The starting design is an 86-residue helical minibinder that sits against an ArsR family transcriptional regulator from an unclassified Streptomyces.

Target sequence, possibly a single domain of the protein: MRELTQPAAEEIKIAEIFHALADPVRLQIVAQLADKGRDSCSAVGENIDVHRTTMSHHYRVLRESGVTWTEVEGRTRFVSLRRDDLNARFPGLLDAVLASCTDLG

Starting binder: PSPFEVFKKNKKRFKRIALRFLKKNGIDVEGVEVVLDTDNPHVVFALFKYVAQQLKAKKGDDDDDDDDIEILIKMLKSFKKILKKD

Backbone model:
């Protein structure tokens, strides 16, 4: 079984966050999670018109950057924003990212 | 002019401002310069909004910071002005 690579909160780097967010699909994922909260990876993917193998790559990039946290419950993967960790490490950063999604479209 | 035209014309200065702020506040800057070389509008907007907010909270610490705050605010106003017209 492959272990999920997810950094500790203190290991999150700002450059990795911006690298993860430099893709329109990943921004859509983040915006949806910000709006609707924790959801299954399959449910998030239903609202994003992208092939399933591409979605797996996007979830990995977001997870490894520390932007999202992935939990496995049975056969289902759930994804959520690491709001508390990001707000503690980089106060105001997540809000600025979400503002870019709203203000820029 | 568009916010990206403003950013592109002043890219070196904006990169310097962002890196100086991050280093001054003890934030690891490894890889940040590469990120700033991309012209992704969401990354540019988010980073400079974040930096401007943090510099504003620390106003009065350094004369160079006051000049940098003014430039960042001018850029962000250009972003908001264009977005409000959409």
């Amino acid at each position: 079984m492959r272990e999920l690579t997810q950094p500790a909160a203190e290991e999150i780097k700002i450059a990795e966050i911006f690298h993860a967010l430099a893709d329109p699909v990943r921004l859509q994922i983040v915006a949806q999670l910000a709006d609707k909260g924790r959801d299954s990876c399959s449910a998030v993917g239903e609202n994003i018109d992208v092939h399933r193998t591409t979605m797996s790559h996007h979830y990995r990039v977001l997870r490894e950057s520390g932007v999202t946290w992935t939990e496995v419950e049975g056969r289902t993967r759930f994804v959520s924003l690491r709001r508390d960790d990001l707000n503690a490490r980089f106060p105001g950063l997540l809000d600025a990212v979400l503002a870019s999604c709203t203000d820029l479209g | 002019p568009s916010p990206f035209e403003v950013f592109k014309k002043n890219k070196k200065r904006f990169k310097r401002i962002a890196l100086r702020f991050l280093k001054k506040n003890g934030i690891d800057v490894e890889g940040v310069e590469v990120v700033l070389d991309t012209d992704n509008p969401h990354v540019v907007f988010a980073l400079f909004k974040y930096v401007a907010q943090q510099l504003k909270a620390k106003k009065g610490d350094d004369d160079d910071d006051d000049d940098d705050i003014e430039i960042l605010i001018k850029m962000l106003k250009s972003f908001k002005k264009i977005l409000k017209k959409d």

Nothing here comes from a binding measurement; every structure and outcome is a prediction.

The binder's third helix supplies most of the interface. Its H42, V43, F45, A46, L47, K49 and Y50 meet a largely nonpolar target surface that includes I14, F18, A22, L27, F90 and the helix running from L93 to L104. The binder's second helix lies over target A15 and F18, and binder E30 pairs with target K13. Each round is compared with the working design, meaning the best one so far. Substitutions always refer to the binder.

What happens with N40I+Y50G? Binder N40, in a loop, rests against target A22, while Y50 lies among target I14, F90 and L93.

The variant comes out far behind in the prediction, with no reliable placement on the target. Glycine removes a large aromatic side chain and tends to loosen helices, which could explain the loss, though the loop substitution may contribute too.

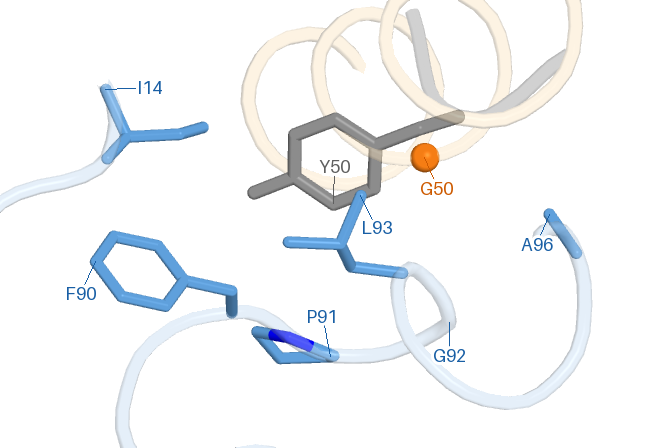
Y50G beside target I14, F90 and L93, with the old side chain gray, the new one orange and target residues blue. Here and below, any dashes link polar atoms that lie close in one sampled model; the text follows the consensus of the predictions, so the two can differ.

How does E30Y fare? The glutamate sits in a binder loop and forms a salt bridge with target K13.

This substitution is expected to hurt, and the bound arrangement becomes uncertain. Tyrosine can make hydrogen bonds but has no negative charge to offer the lysine, so the missing charge pair is the likely cause.

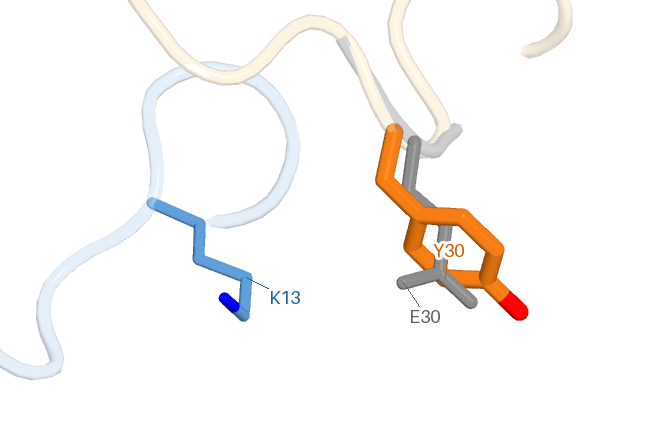
E30Y and target K13.

What does F45L+K49V do to the third helix's contacts? Binder F45 covers target S100, D103 and L104, and K49 runs along target A96 and A99.

The modelled interaction gets weaker, leaving no trustworthy picture of the new contacts. Both replacements are smaller and may fall short of the target helix, and valine is also a poorer helix former than lysine. Their effects cannot be separated here.

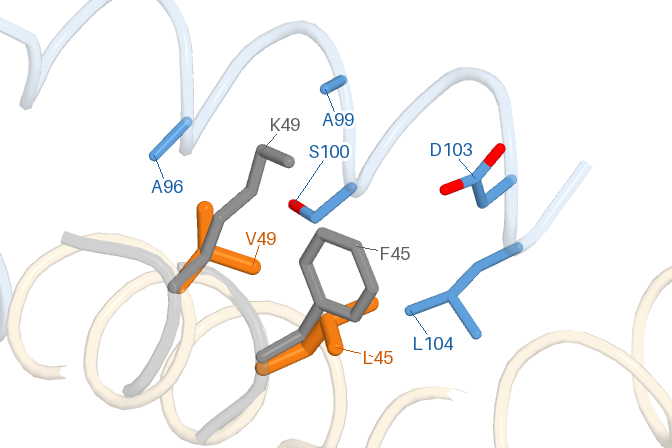
F45L+K49V facing target A96, A99, S100, D103 and L104.

What about V32M+H42Y? Binder V32, in the second helix, touches target A15. H42 meets target L27, S100 and L104 and hydrogen bonds to the S100 backbone.

The prediction is essentially unchanged, so the pair is not kept. M32 reaches target I14 as well as A15, while Y42 retains L27 and L104 but gives up S100. Elsewhere, binder K49 gains a salt bridge to target D103, and Y50 leaves target F90. These gains and losses may cancel.

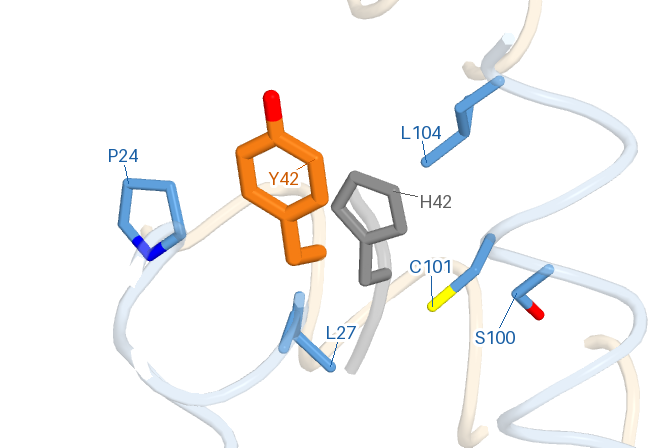
H42Y among target P24, L27, S100, C101 and L104.

Where does L22I+P41H lead? Binder L22, in the first helix, leans on target I14, and P41, early in the third, only grazes target L104.

This design is predicted to bind much more weakly, and its position on the target is unresolved. Proline often suits the beginning of a helix, and isoleucine branches closer to the backbone than leucine, so either substitution might disturb the binder's local shape.

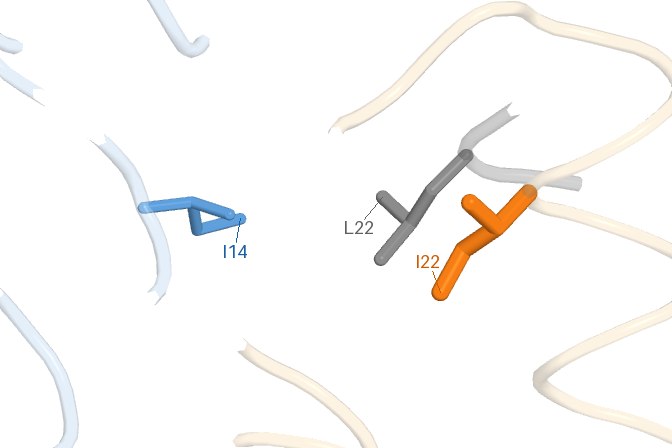
L22I next to target I14.

What is the effect of V43A? This third-helix valine sits against target F18 and A22.

The modelled interaction becomes far weaker, and no dependable complex emerges. Alanine suits a helix well, so the likelier problem is size: losing valine's methyl groups would leave a gap over a nonpolar part of the target.

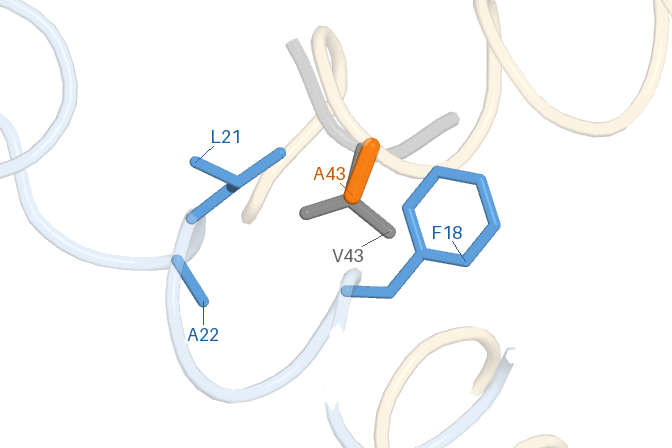
V43A, overlaid on the earlier design's pose, near target F18, L21 and A22.

How do the similar side chains of L47I+K49R compare with the originals? Binder L47 contacts target F18, and K49 contacts target A96 and A99.

The pair comes out behind in the prediction, with a placement too uncertain to read contacts from. Nonpolar character and positive charge are both preserved, which suggests that shape matters at one or both positions.

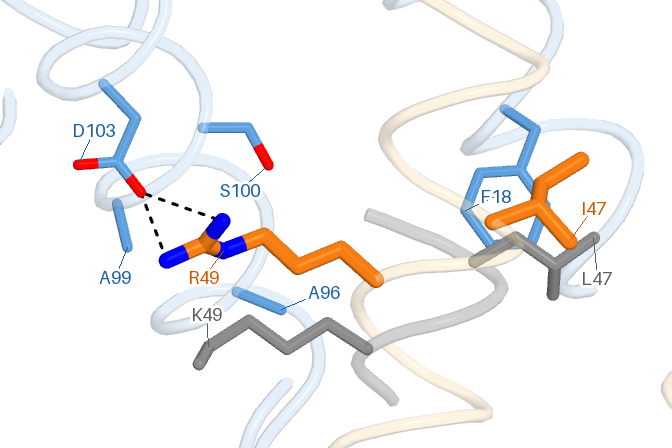
L47I+K49R with target F18, A96, A99, S100 and D103.

What follows from Y50N? The tyrosine being replaced is the one lying among target I14, F90 and L93.

Predicted binding is much weaker, and the binder finds no convincing seat. Asparagine is short and polar, probably a poor match for this hydrophobic patch. Made alone, the substitution supports the idea that losing Y50 also mattered in N40I+Y50G.

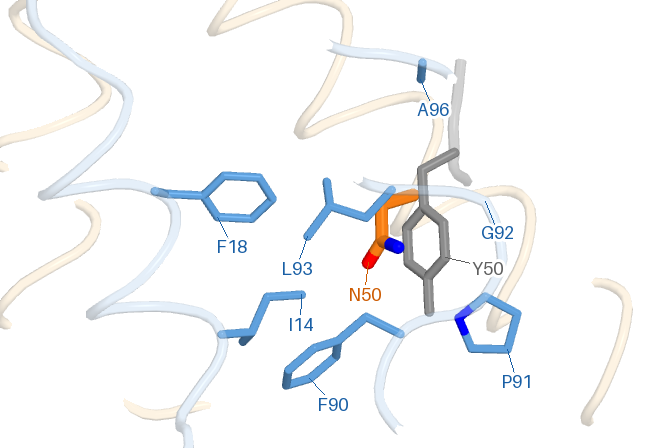
Y50N near target I14, F18, F90 and L93.

What do the tyrosines of H42Y+F45Y do? The working design is still the starting one, with H42 on target L27, S100 and L104, and F45 on target S100, D103 and L104.

The variant comes out ahead in the prediction and becomes the working design. Y42 touches target L27 and L104, without histidine's bond to the S100 backbone. Y45 keeps the phenylalanine's contacts and adds a hydrogen bond to target D103. Binder K49 trades target A96 for a salt bridge with D103, binder K80 also reaches D103, and Y50 exchanges target F90 for A96.

Since H42Y made little difference alongside V32M, the new hydroxyl on Y45 is a plausible contributor, but neither tyrosine is tested alone.

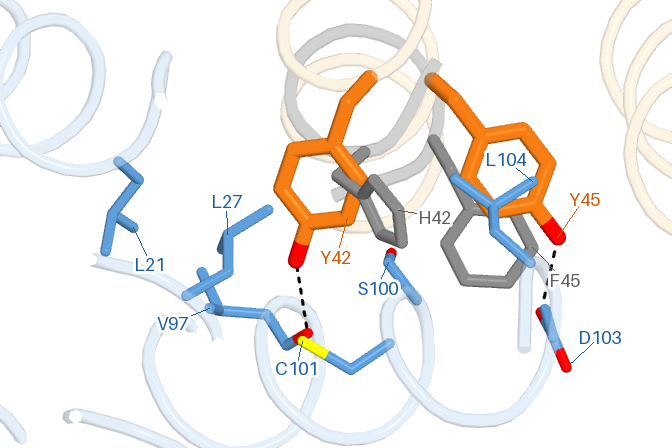
H42Y+F45Y with target L21, L27, V97, S100, C101, D103 and L104.

Does T38M make a difference? This threonine in the binder's second helix has no lasting contact with the target.

The design is predicted to bind more tightly, and M38 is carried forward. The methionine rests on target H19. Its longer, flexible side chain probably spans a distance that threonine cannot, extending the interface onto the histidine.

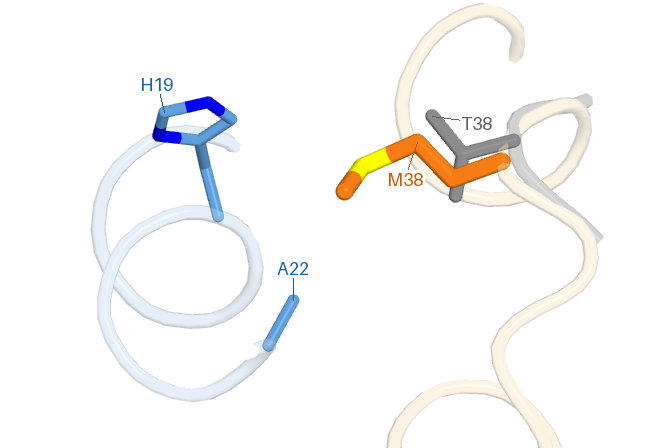
T38M beside target H19 and A22.

What comes of Q54R+I69A? Binder Q54, in the third helix, hydrogen bonds to the backbone of target P91, while I69, in the fourth, has no regular partner on the target.

The modelled interaction gets stronger, and both substitutions join the working design. R54 keeps the hydrogen bond and also lies against P91, while A69 stays out of the interface. Binder L22 loses target I14, and Y42 loses target L104. Arginine's reach may suit this target loop, but an indirect effect of A69 cannot be excluded.

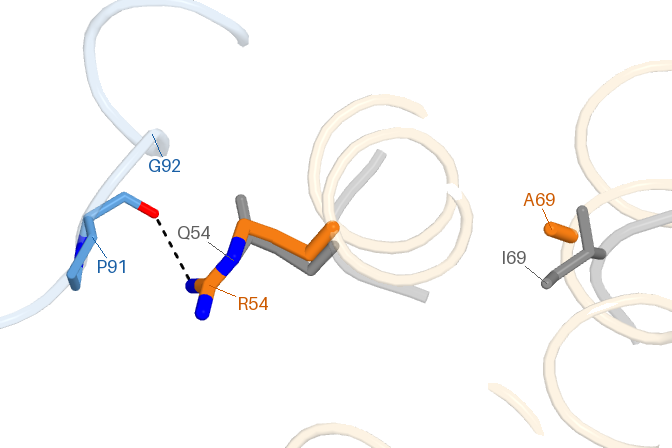
Q54R+I69A, with target P91 and G92.

How does the design respond to F48M+K84R? Binder F48, in the third helix, makes no consistent target contact, and K84, in the fourth, just brushes target D103.

Together they are expected to help, and both are kept. R84 hydrogen bonds to the D103 backbone, while M48 remains without a target partner. Binder V35 slips off target A15, and R54 no longer rests on target P91, though its hydrogen bond persists. Arginine is a versatile hydrogen bond donor, so R84 may secure the end of the target helix; M48 could also matter within the binder.

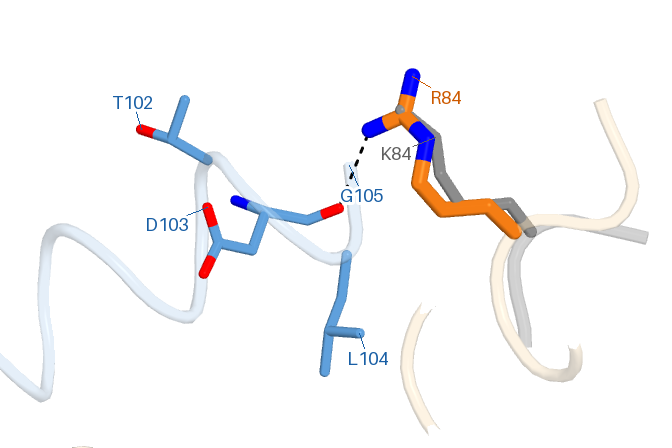
K84R near target T102, D103, L104 and G105.

What does L47I+S78Q bring? Binder L47 still rests on target F18, and S78, in the fourth helix, does not steadily engage the target.

The variant is predicted to bind more weakly and is set aside. I47 still touches F18, and Q78 finds no partner. Binder V35 moves from target H19 to A15, and R54 settles back against target P91. Y42 regains target L104 but loses the working design's contact with S100 and hydrogen bond to the V97 backbone. Such scattered changes suggest that the binder sits a little differently.

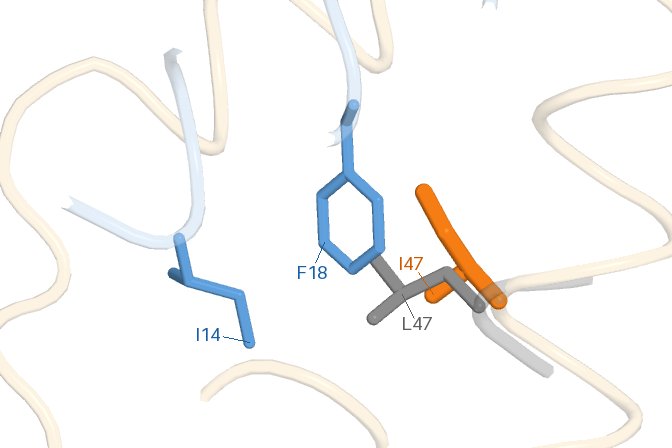
L47I beside target I14 and F18.

What does reversing a charge with K81E do? This fourth-helix lysine has no stable contact with the target.

Predicted binding stays about level, and the working design keeps K81. The glutamate makes no steady contact either, although binder Y42 picks up target L104. The position is probably too far from the target for its charge to count for much.

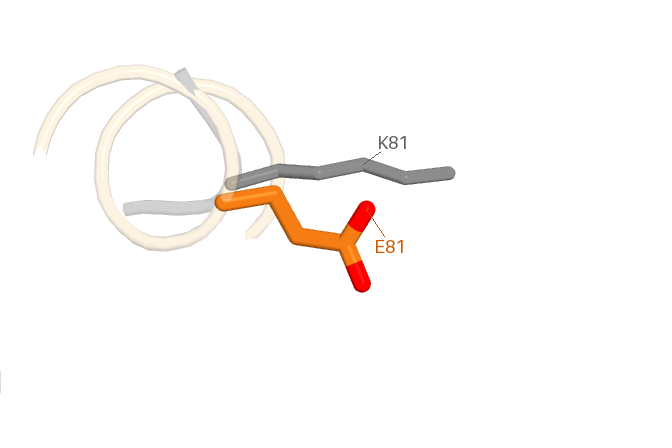
K81E, with no target residue close enough to be drawn.

And K80R, one position earlier? Binder K80 lies against target D103 and forms a salt bridge with it.

The modelled interaction is about as strong as before, so the substitution is not adopted. R80 preserves both interactions and adds a hydrogen bond to the D103 backbone. Lysine may already supply what this site needs, and an extra bond in a model need not mean tighter predicted binding.

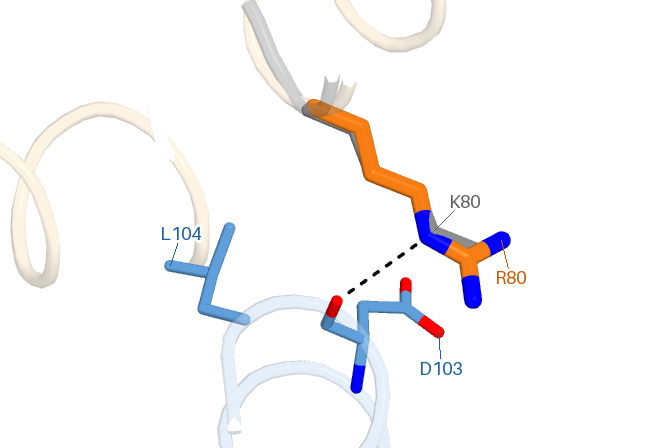
K80R next to target D103 and L104.

What happens when substitutions are combined as S78Q+K80R? Binder S78 has no steady target partner, and K80 is paired with target D103.

The variant comes out roughly even in the prediction, and neither substitution is retained. Q78 stays uninvolved. R80 touches D103 and bonds to its backbone, this time without the salt bridge, suggesting that the site tolerates different ways of meeting the aspartate.

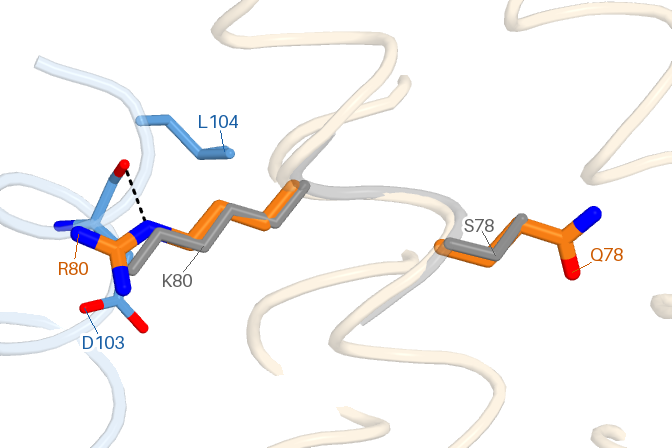
S78Q+K80R, with target D103 and L104.

How do the alanines of E70A+L83A fare in the fourth helix? Binder E70 makes no sustained target contact, while L83 touches target L104.

They are expected to make little difference, and the working design stands. A83 still reaches L104. Binder V35 regains target A15, and Y42 regains L104 while moving its hydrogen bond from the backbone of target V97 to that of G105. Leucine's bulk seems dispensable at position 83, perhaps because its neighbours adjust.

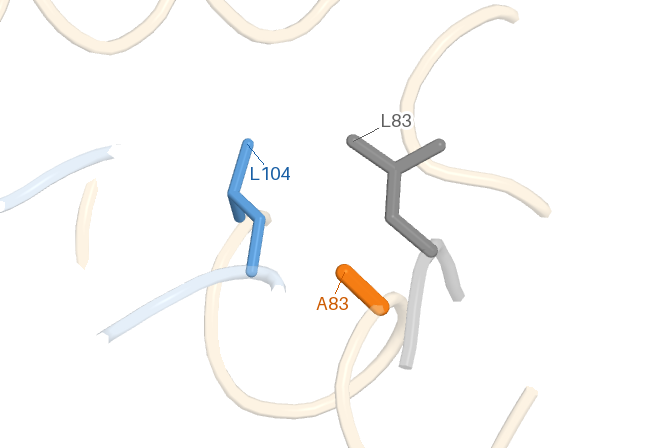
L83A and target L104.

What does L47I do by itself? The leucine it replaces lies on target F18.

The modelled interaction gets weaker, so L47 stays. I47 keeps the F18 contact, while binder V35 shifts from target H19 to A15 and R54 rests on target P91 again. This substitution alone could account for the setbacks of both earlier pairs containing it. Isoleucine's branch near the backbone probably fits less well in the helix or against F18, though the contacts do not settle the cause.

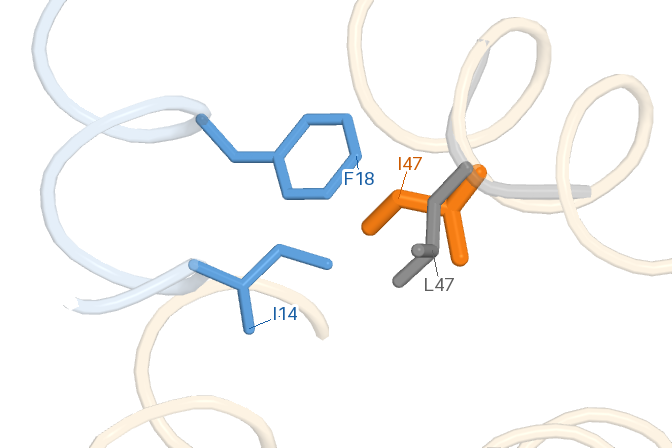
L47I alone, with target I14 and F18.

The best design overall carries T38M+H42Y+F45Y+F48M+Q54R+I69A+K84R. It comes out far ahead of the starting design in the prediction, and its interface is modelled with confidence.

Its sequence is: PSPFEVFKKNKKRFKRIALRFLKKNGIDVEGVEVVLDMDNPYVVYALMKYVAQRLKAKKGDDDDDDDDAEILIKMLKSFKKILRKD

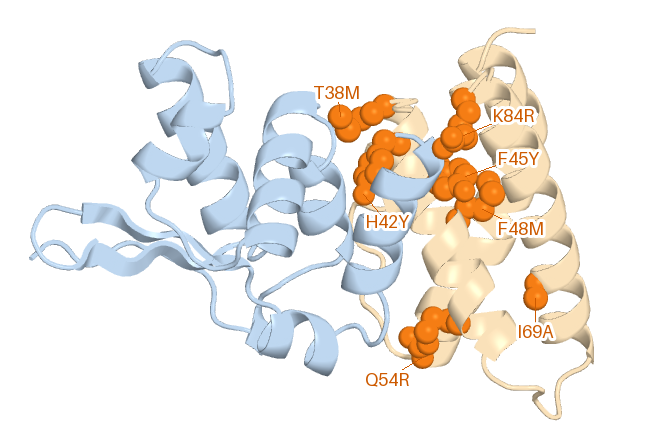
The whole final complex, with the target pale blue, the binder pale orange and side chains that differ from the start as orange spheres.

What, then, does this target want from a binder?

The predictions favor a closely fitted nonpolar core on the binder's third helix: valine at 43 against target F18 and A22, leucine at 47 against F18, and a large aromatic such as tyrosine at 50 against target I14 and L93. Methionine at binder position 38 extends that surface to target H19.

Around the core, they favor a negative charge at binder position 30 for target K13, and tyrosines at 42 and 45 that combine packing with hydrogen bonds to the target's V97 backbone and D103. Binder lysines 49 and 80 complement the charge of D103, while arginines 54 and 84 bond to the target backbone at P91 and D103. These tyrosines and arginines arrive in paired substitutions, so their individual worth is less certain.

The predictions argue against shrinking binder positions 43 or 50, putting isoleucine at 47, or trading the charge at 30 for tyrosine, and also against the pairs L22I+P41H and F45L+K49V. They are largely indifferent to the substitutions tried at 70, 78, 80, 81 and 83 in the fourth helix.